# Changing a minibinder against an Abi family protein

The target is an Abi family protein from Kocuria rhizophila.

Target sequence: MSAAHHRSRTRGHDFYAKPPLSHRQMVDQLVGRGLEIPDGQRAERYMRHIGYYRLSPYMIPFQTHDGSHEFLPGATFDDVLGLYVFDRQLRLLVLDAVERVEAAVG

Starting binder sequence: MKKYKFFNKFLLKWVKKELFAELLKLADDDDDDDVVKKVLKDIGKNIYKIYYKFADQNGNKKHFKEKLEEFKKILDEVWDEYKEIKKKKK

A model of the two together, with the target as the first chain:
């Protein structure tokens, strides 16, 4: 039994270490919060490759701001994914430009 | 909405910091102004390509347009700050 030196909101010994959510369970959680996901299998593939923690900041613009984490009406997985991919491409553009500058200095 | 604006500003601040720091490595040579100008111009053109790719395929056009305009403003700021530092070195 591992030591629980990082106690959160449990009272002593009434919890178990849960396995991480499967990618399907992550998709189901988002649907339960109101995100429209027409192709759940496709969403699972993106969650597997990107990771939830990388994608989750891009959910914020489509959620209520009352702490409930509910999605606004009409929000879709592709809305969230679109913001992520756009920012990723911006980051890649900047890194490519940095490499070109370094080559010119060289 | 405050959380999203803060997150978005962090990304743009990172972009400005990385570009400016790298372009300053070129500030000591007169011929380097043309390289800096070309790099910034190419970034600007490629940002438009990215915008059009997503604007045609997604319903997020307003968010992408706002981010495009903010990023273009950052490129102008980087160029202006580069020129200012270059002047001080002369």
């Amino acid at each position: 039994m591992s030591a629980a030196h990082h106690r959160s909101r449990t009272r002593g010994h009434d919890f178990y270490a849960k396995p991480p959510l499967s990618h399907r369970q992550m998709v189901d959680q988002l649907v339960g919060r109101g995100l429209e996901i027409p192709d759940g299998q496709r969403a699972e593939r993106y969650m597997r490759h990107i990771g939830y923690y990388r994608l989750s900041p891009y959910m914020i613009p489509f959620q209520t701001h009352d702490g409930s984490h509910e999605f606004l009406p009409g929000a879709t997985f592709d809305d969230v994914l679109g913001l992520y991919v756009f920012d990723r491409q911006l980051r890649l553009l900047v890194l490519d430009a940095v490499e070109r500058v370094e080559a010119a200095v060289g | 909405m405050k959380k999203y604006k803060f997150f978005n500003k962090f990304l743009l601040k990172w972009v400005k910091k990385e570009l400016f720091a790298e372009l300053l490595k070129l500030a000591d040579d007169d011929d380097d102004d043309d390289v800096v100008k070309k790099v910034l111009k190419d970034i600007g053109k490629n940002i438009y390509k990215i915008y059009y790719k997503f604007a045609d395929q997604n319903g997020n056009k307003k968010h992408f347009k706002e981010k495009l305009e903010e990023f273009k403003k950052i490129l102008d700021e980087v160029w202006d700050e580069y020129k200012e530092i270059k002047k001080k070195k002369k």

All structures and outcomes here are computed rather than measured, so real binding may differ.

## N to I at position 8

For predicted binding, changing the binder's N to I at position 8 is very harmful. The model can no longer place the binder reliably. N8 has no stable target contact to lose, so the contacts do not explain why.

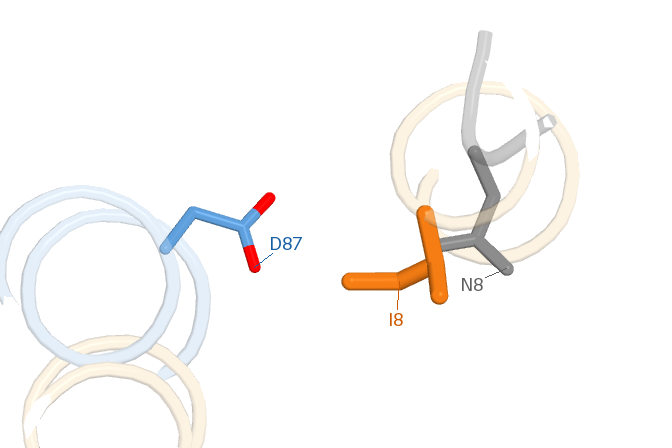
N (gray) to I (orange) at position 8, overlaid on the earlier pose, with target D87 in blue. Dashes in these pictures mark polar contacts in a single prediction; a bond that most other predictions lack is treated as absent in the text.

## W to V at position 14, F to I at position 64

This variant carries W to V at position 14 and F to I at position 64; predicted affinity falls far below that of the current lead. Binder W14 lies against target R91, V94 and L95, and F64 against target G82, L83 and F86. The variant has no dependable pose. Smaller side chains probably cover these patches poorly, though either change could be responsible.

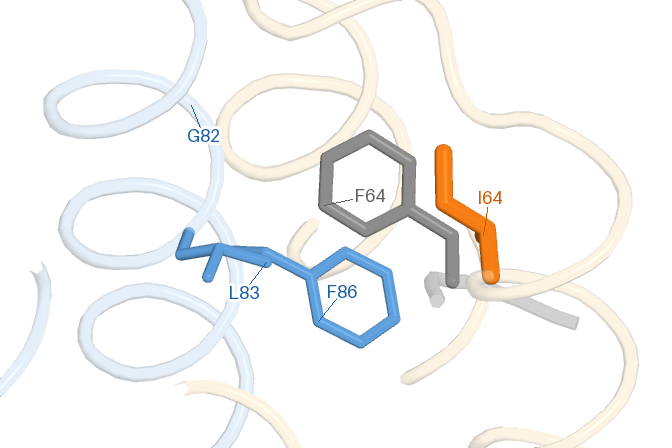
F to I at position 64, overlaid on the earlier pose, with target G82, L83 and F86.

## N to I at position 8, F to N at position 54

The predicted verdict on N to I at position 8 with F to N at position 54 is much weaker binding. Placement becomes uncertain. Polar asparagine seems a poor substitute for binder F54 against target V85 and F86, but the change at position 8 is damaging enough alone.

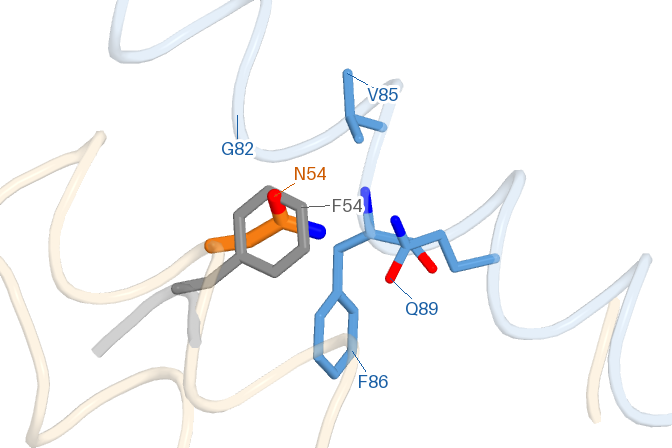
F to N at position 54, overlaid on the earlier pose, with target V85, F86 and Q89.

## N to I at position 46, F to S at position 64

In the model, N to I at position 46 with F to S at position 64 appears to compromise binding severely. No reliable pose emerges. Small, polar serine probably cannot replace the binder's F64 ring, although altering N46, which rests on target L93, may also contribute.

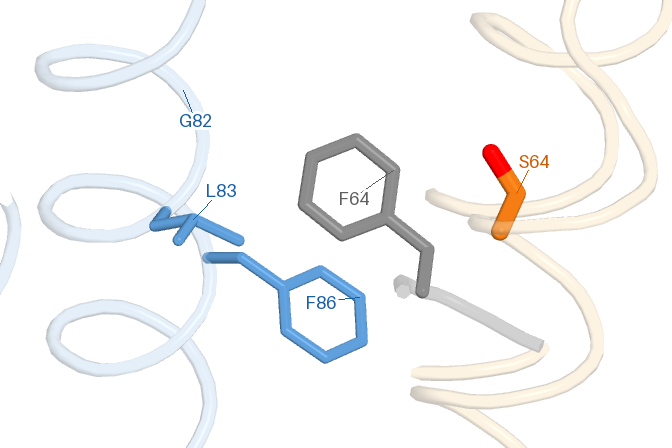
F to S at position 64, overlaid on the earlier pose, with target G82, L83 and F86.

## K to I at position 67

With K to I at position 67, the binder is predicted to bind far less tightly. K67 lies along target F86, D87 and L90 and forms a salt bridge with D87. Isoleucine lacks both its reach and its charge, which may explain why the variant has no well-defined placement.

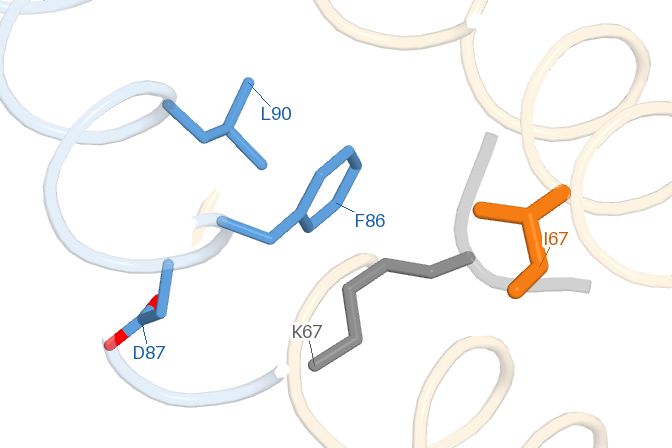
K to I at position 67, with target F86, D87 and L90.

## V to Y at position 35, H to P at position 63

For predicted binding, V to Y at position 35 with H to P at position 63 is beneficial. Both original residues only graze the target. Now Y35 rests on target A104, and P63 fits against target P61, F62 and L83, a nonpolar patch where a loop meets a helix. Either closer fit may help, and both changes enter the current lead.

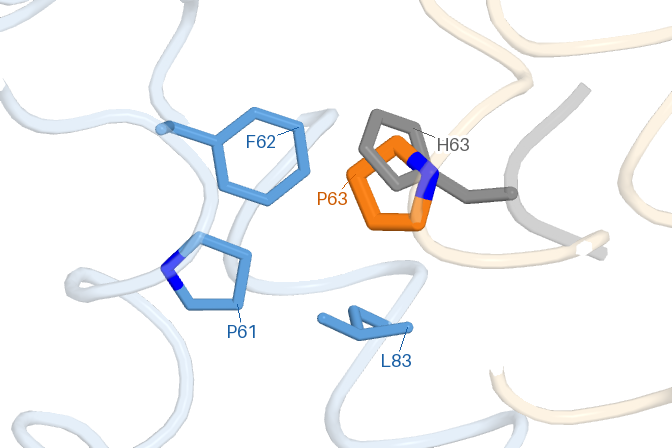
H to P at position 63, with target P61, F62 and L83.

## V to A at position 15, I to N at position 47

This variant carries V to A at position 15 and I to N at position 47; predicted affinity drops sharply from the current lead. Binder V15 and I47 cover target V94 and L90, respectively. Shrinking one and making the other polar plausibly disrupts hydrophobic packing, and the pose becomes uncertain.

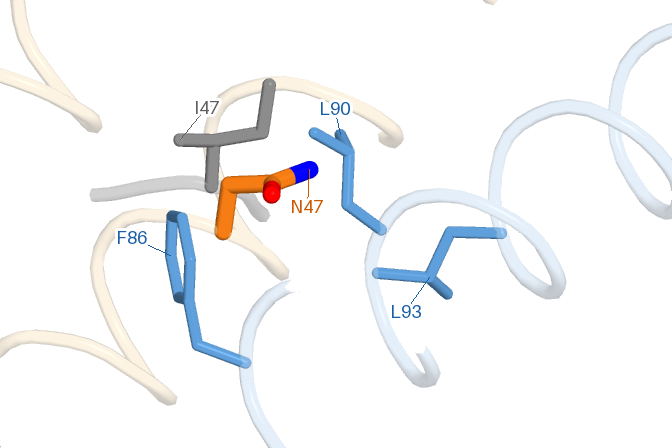
I to N at position 47, with target F86, L90 and L93.

## F to Y at position 6, F to K at position 64

The predicted verdict on F to Y at position 6 with F to K at position 64 is much worse binding. The model finds no convincing arrangement. Binder F6 has no persistent target contact, so suspicion falls on the lysine, which would bring a charge against nonpolar target L83 and F86.

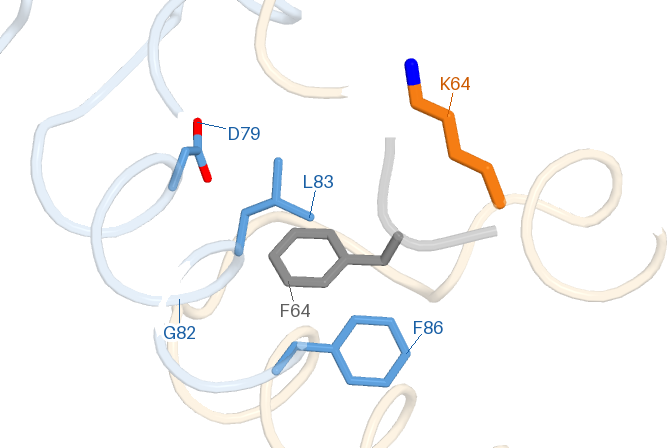
F to K at position 64, overlaid on the earlier pose, with target D79, G82, L83 and F86.

## P to M at position 63

In the model, P to M at position 63 appears to compromise binding. Methionine keeps target F62 and L83 but loses P61, and binder Y51 and K67 lose packing against target F86 and D87, respectively. A flexible hydrophobic chain seems to fit this corner less well than proline's compact ring.

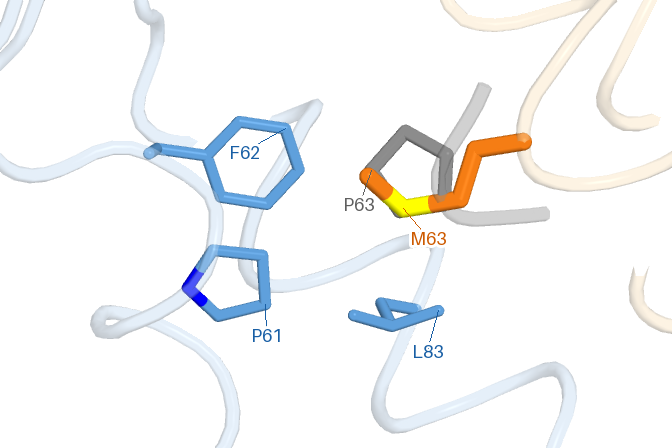
P to M at position 63, with target P61, F62 and L83.

## E to A at position 22, Y to F at position 35

With E to A at position 22 and Y to F at position 35, the binder is predicted to bind more tightly. Alanine keeps the contacts with target V98 and V101 while removing a negative charge near target E102, probably easing repulsion. Binder F35 reaches target V101 as well as A104, and binder K25 now meets target E102. The step does not separate the two changes, and both join the current lead.

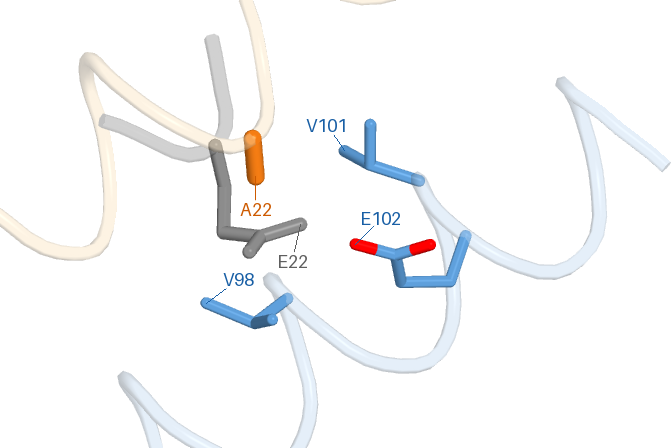
E to A at position 22, with target V98, V101 and E102.

## V to L at position 15

For predicted binding, V to L at position 15 is inconsequential. The longer leucine keeps target V94 and adds R91, but binder W14 loses contact with both. Gains and losses may cancel, and the current lead retains valine.

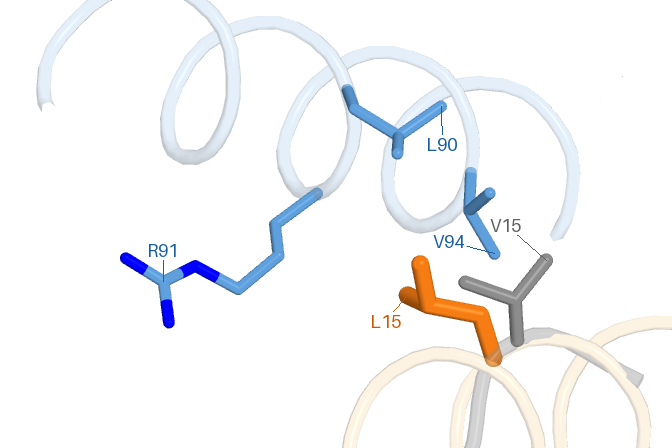
V to L at position 15, with target L90, R91 and V94.

## Y to D at position 4, F to Y at position 35

This variant carries Y to D at position 4 and F to Y at position 35; predicted affinity roughly matches the current lead. Binder Y4 lies on target I60, P61 and L83, whereas aspartate only brushes target P57 and I60. Binder Y35 makes no lasting contact. The lost packing seems dispensable or offset elsewhere, and neither change is kept.

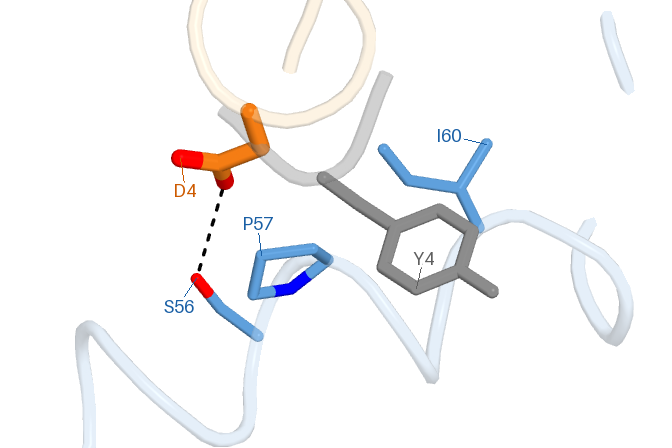
Y to D at position 4, with the earlier binder overlaid on the new pose beside target S56, P57 and I60.

## P to G at position 63

The predicted verdict on P to G at position 63 is much weaker binding. Lacking a side chain, glycine gives up target P61, F62 and L83 altogether. Its flexibility may also loosen the binder's third helix, which carries F64 and K67.

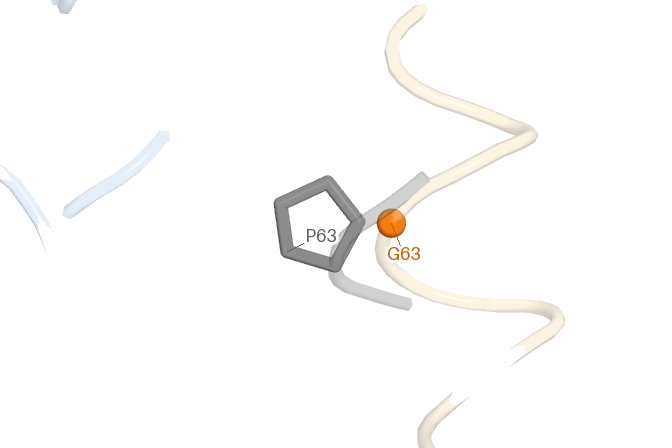
P to G at position 63, with the earlier binder overlaid on the new pose and no target residue near enough to draw.

## M to F at position 1

In the model, M to F at position 1 appears neutral for binding. Either side chain only skims target I60 and H65, suggesting that this end of the binder contributes little. Methionine stays.

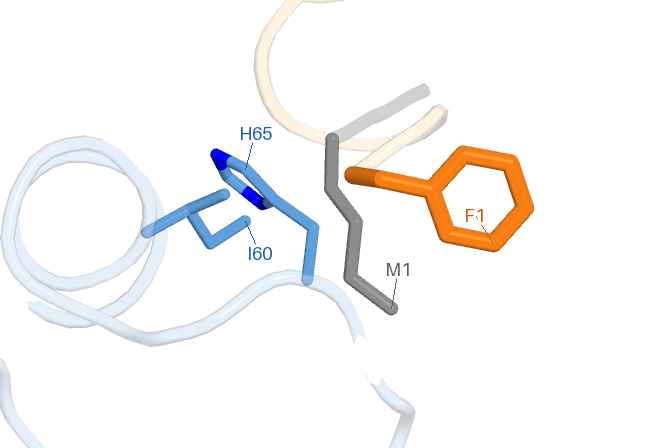
M to F at position 1, with target I60 and H65.

## K to L at position 3, F to H at position 7

With K to L at position 3 and F to H at position 7, the binder is predicted to bind about as tightly. Leucine keeps target I60 and adds P57, while histidine stays against target Y58 and gains a hydrogen bond to it. That bond may merely replace one with water. Neither change is carried forward.

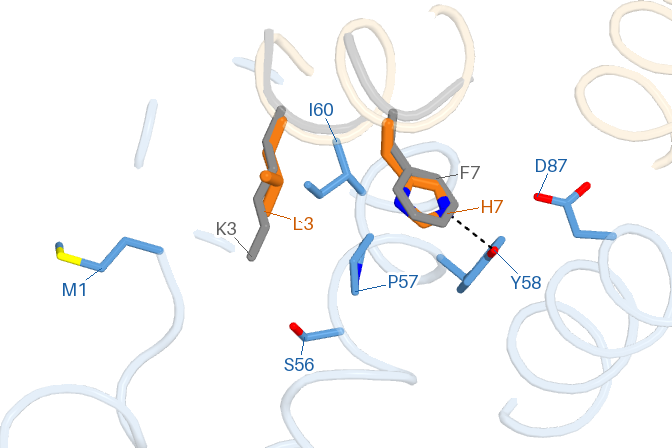
K to L at position 3 and F to H at position 7, with target P57, Y58 and I60.

## P to A at position 63

For predicted binding, P to A at position 63 is harmful. Alanine's methyl group still meets target L83 but misses P61 and F62. This partial coverage may explain why alanine, like methionine, costs less than glycine.

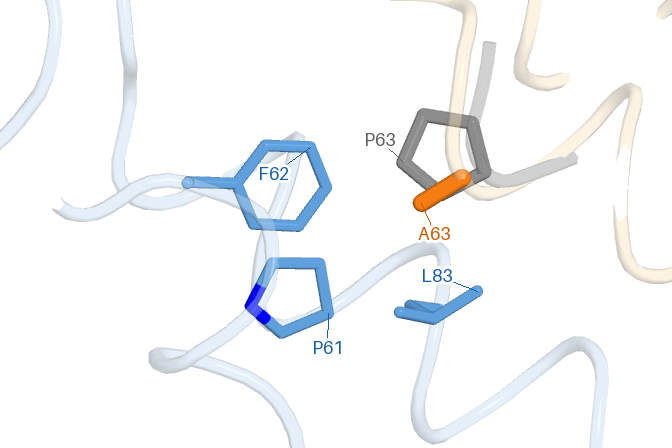
P to A at position 63, with target P61, F62 and L83.

## F to Y at position 71

This variant carries F to Y at position 71; predicted affinity rises above that of the current lead. The ring keeps target L90 and V94 and adds R91, while the new hydroxyl forms hydrogen bonds with both the backbone and side chain of target D87. Other contacts shift too, but the likely benefit is polar anchoring added to existing hydrophobic packing. Y71 joins the current lead.

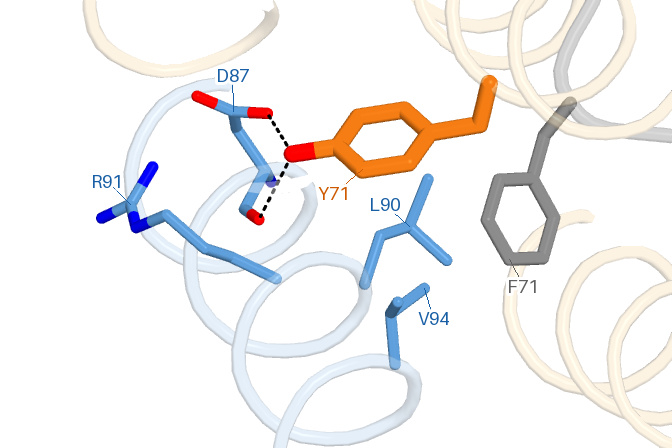
F to Y at position 71, with target D87, L90, R91 and V94.

## E to L at position 18, L to V at position 19

The predicted verdict on E to L at position 18 with L to V at position 19 is weaker binding. Binder L18 removes a negative charge near target E102 and trades target L95 for V98 and V101. The shorter V19 loses target V94 and V98, the binder shifts, and its K25 loses a salt bridge to target E102. These losses probably outweigh any relief from repulsion.

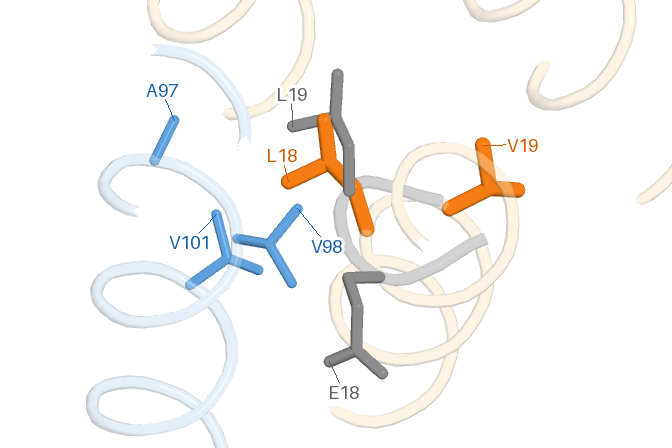
E to L at position 18 and L to V at position 19, with the earlier binder overlaid on the new pose beside target A97, V98 and V101.

## Y to F at position 4, F to I at position 64

In the model, Y to F at position 4 with F to I at position 64 appears to compromise binding severely. In the current lead, Y4 rests on target Y53, S56 and P57, whereas phenylalanine only grazes target P57 and I60. Binder I64 keeps target L83 and F86 but misses G82. Earlier tolerance at position 4 makes position 64 the likelier cause, though no step changes it alone.

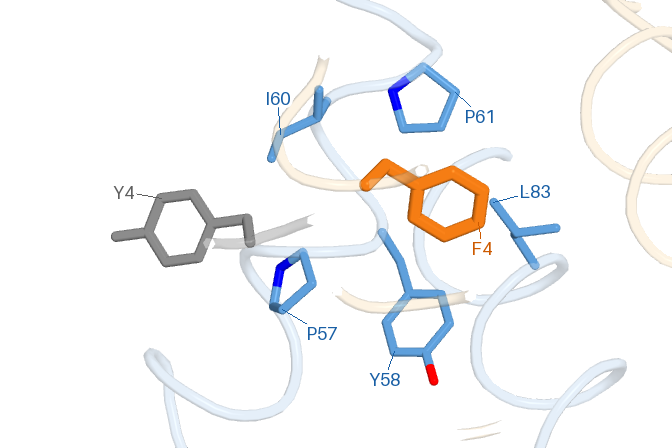
Y to F at position 4, with the earlier binder overlaid on the new pose beside target P57, Y58, I60, P61 and L83.

## The changes carried forward

The best design combines E to A at position 22, V to F at position 35, H to P at position 63 and F to Y at position 71. It is predicted to bind far better than the starting binder, with a confidently modelled interface.

Final binder sequence: MKKYKFFNKFLLKWVKKELFAALLKLADDDDDDDFVKKVLKDIGKNIYKIYYKFADQNGNKKPFKEKLEEYKKILDEVWDEYKEIKKKKK

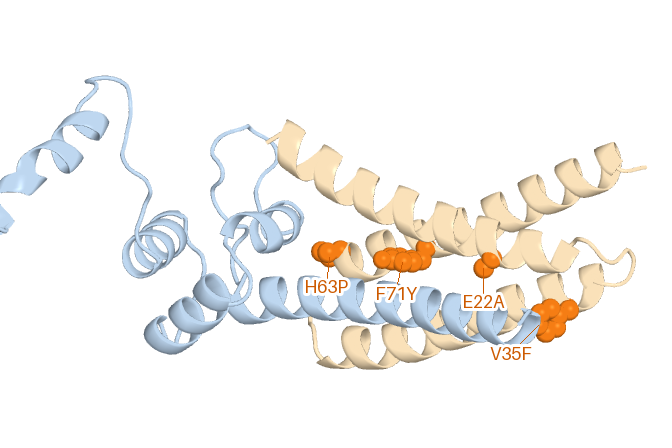
The final complex, with the target pale blue, the binder pale orange and side chains that differ from the start as orange spheres.

The predictions favor a hydrophobic binder face along the target's helical stretch from G82 to V105. At one end, they prefer proline at binder position 63, against target P61, F62 and L83, over methionine, alanine and especially glycine. Around target D87, they favor polar partners that also pack: binder K67 for its salt bridge in the starting design, and Y71 for its hydrogen bonds.

Paired changes give less certain guidance. They support keeping the binder's aromatic F64, and probably W14, L19 and I47, with valine or leucine at position 15. They also favor a small, uncharged residue at binder position 22, near target E102.

The predictions argue against shrinking the central hydrophobic side chains, replacing them with small polar or charged ones, or putting isoleucine at binder position 8 or 67. The changes tried at binder positions 1, 3 and 7 are tolerated but offer no predicted gain.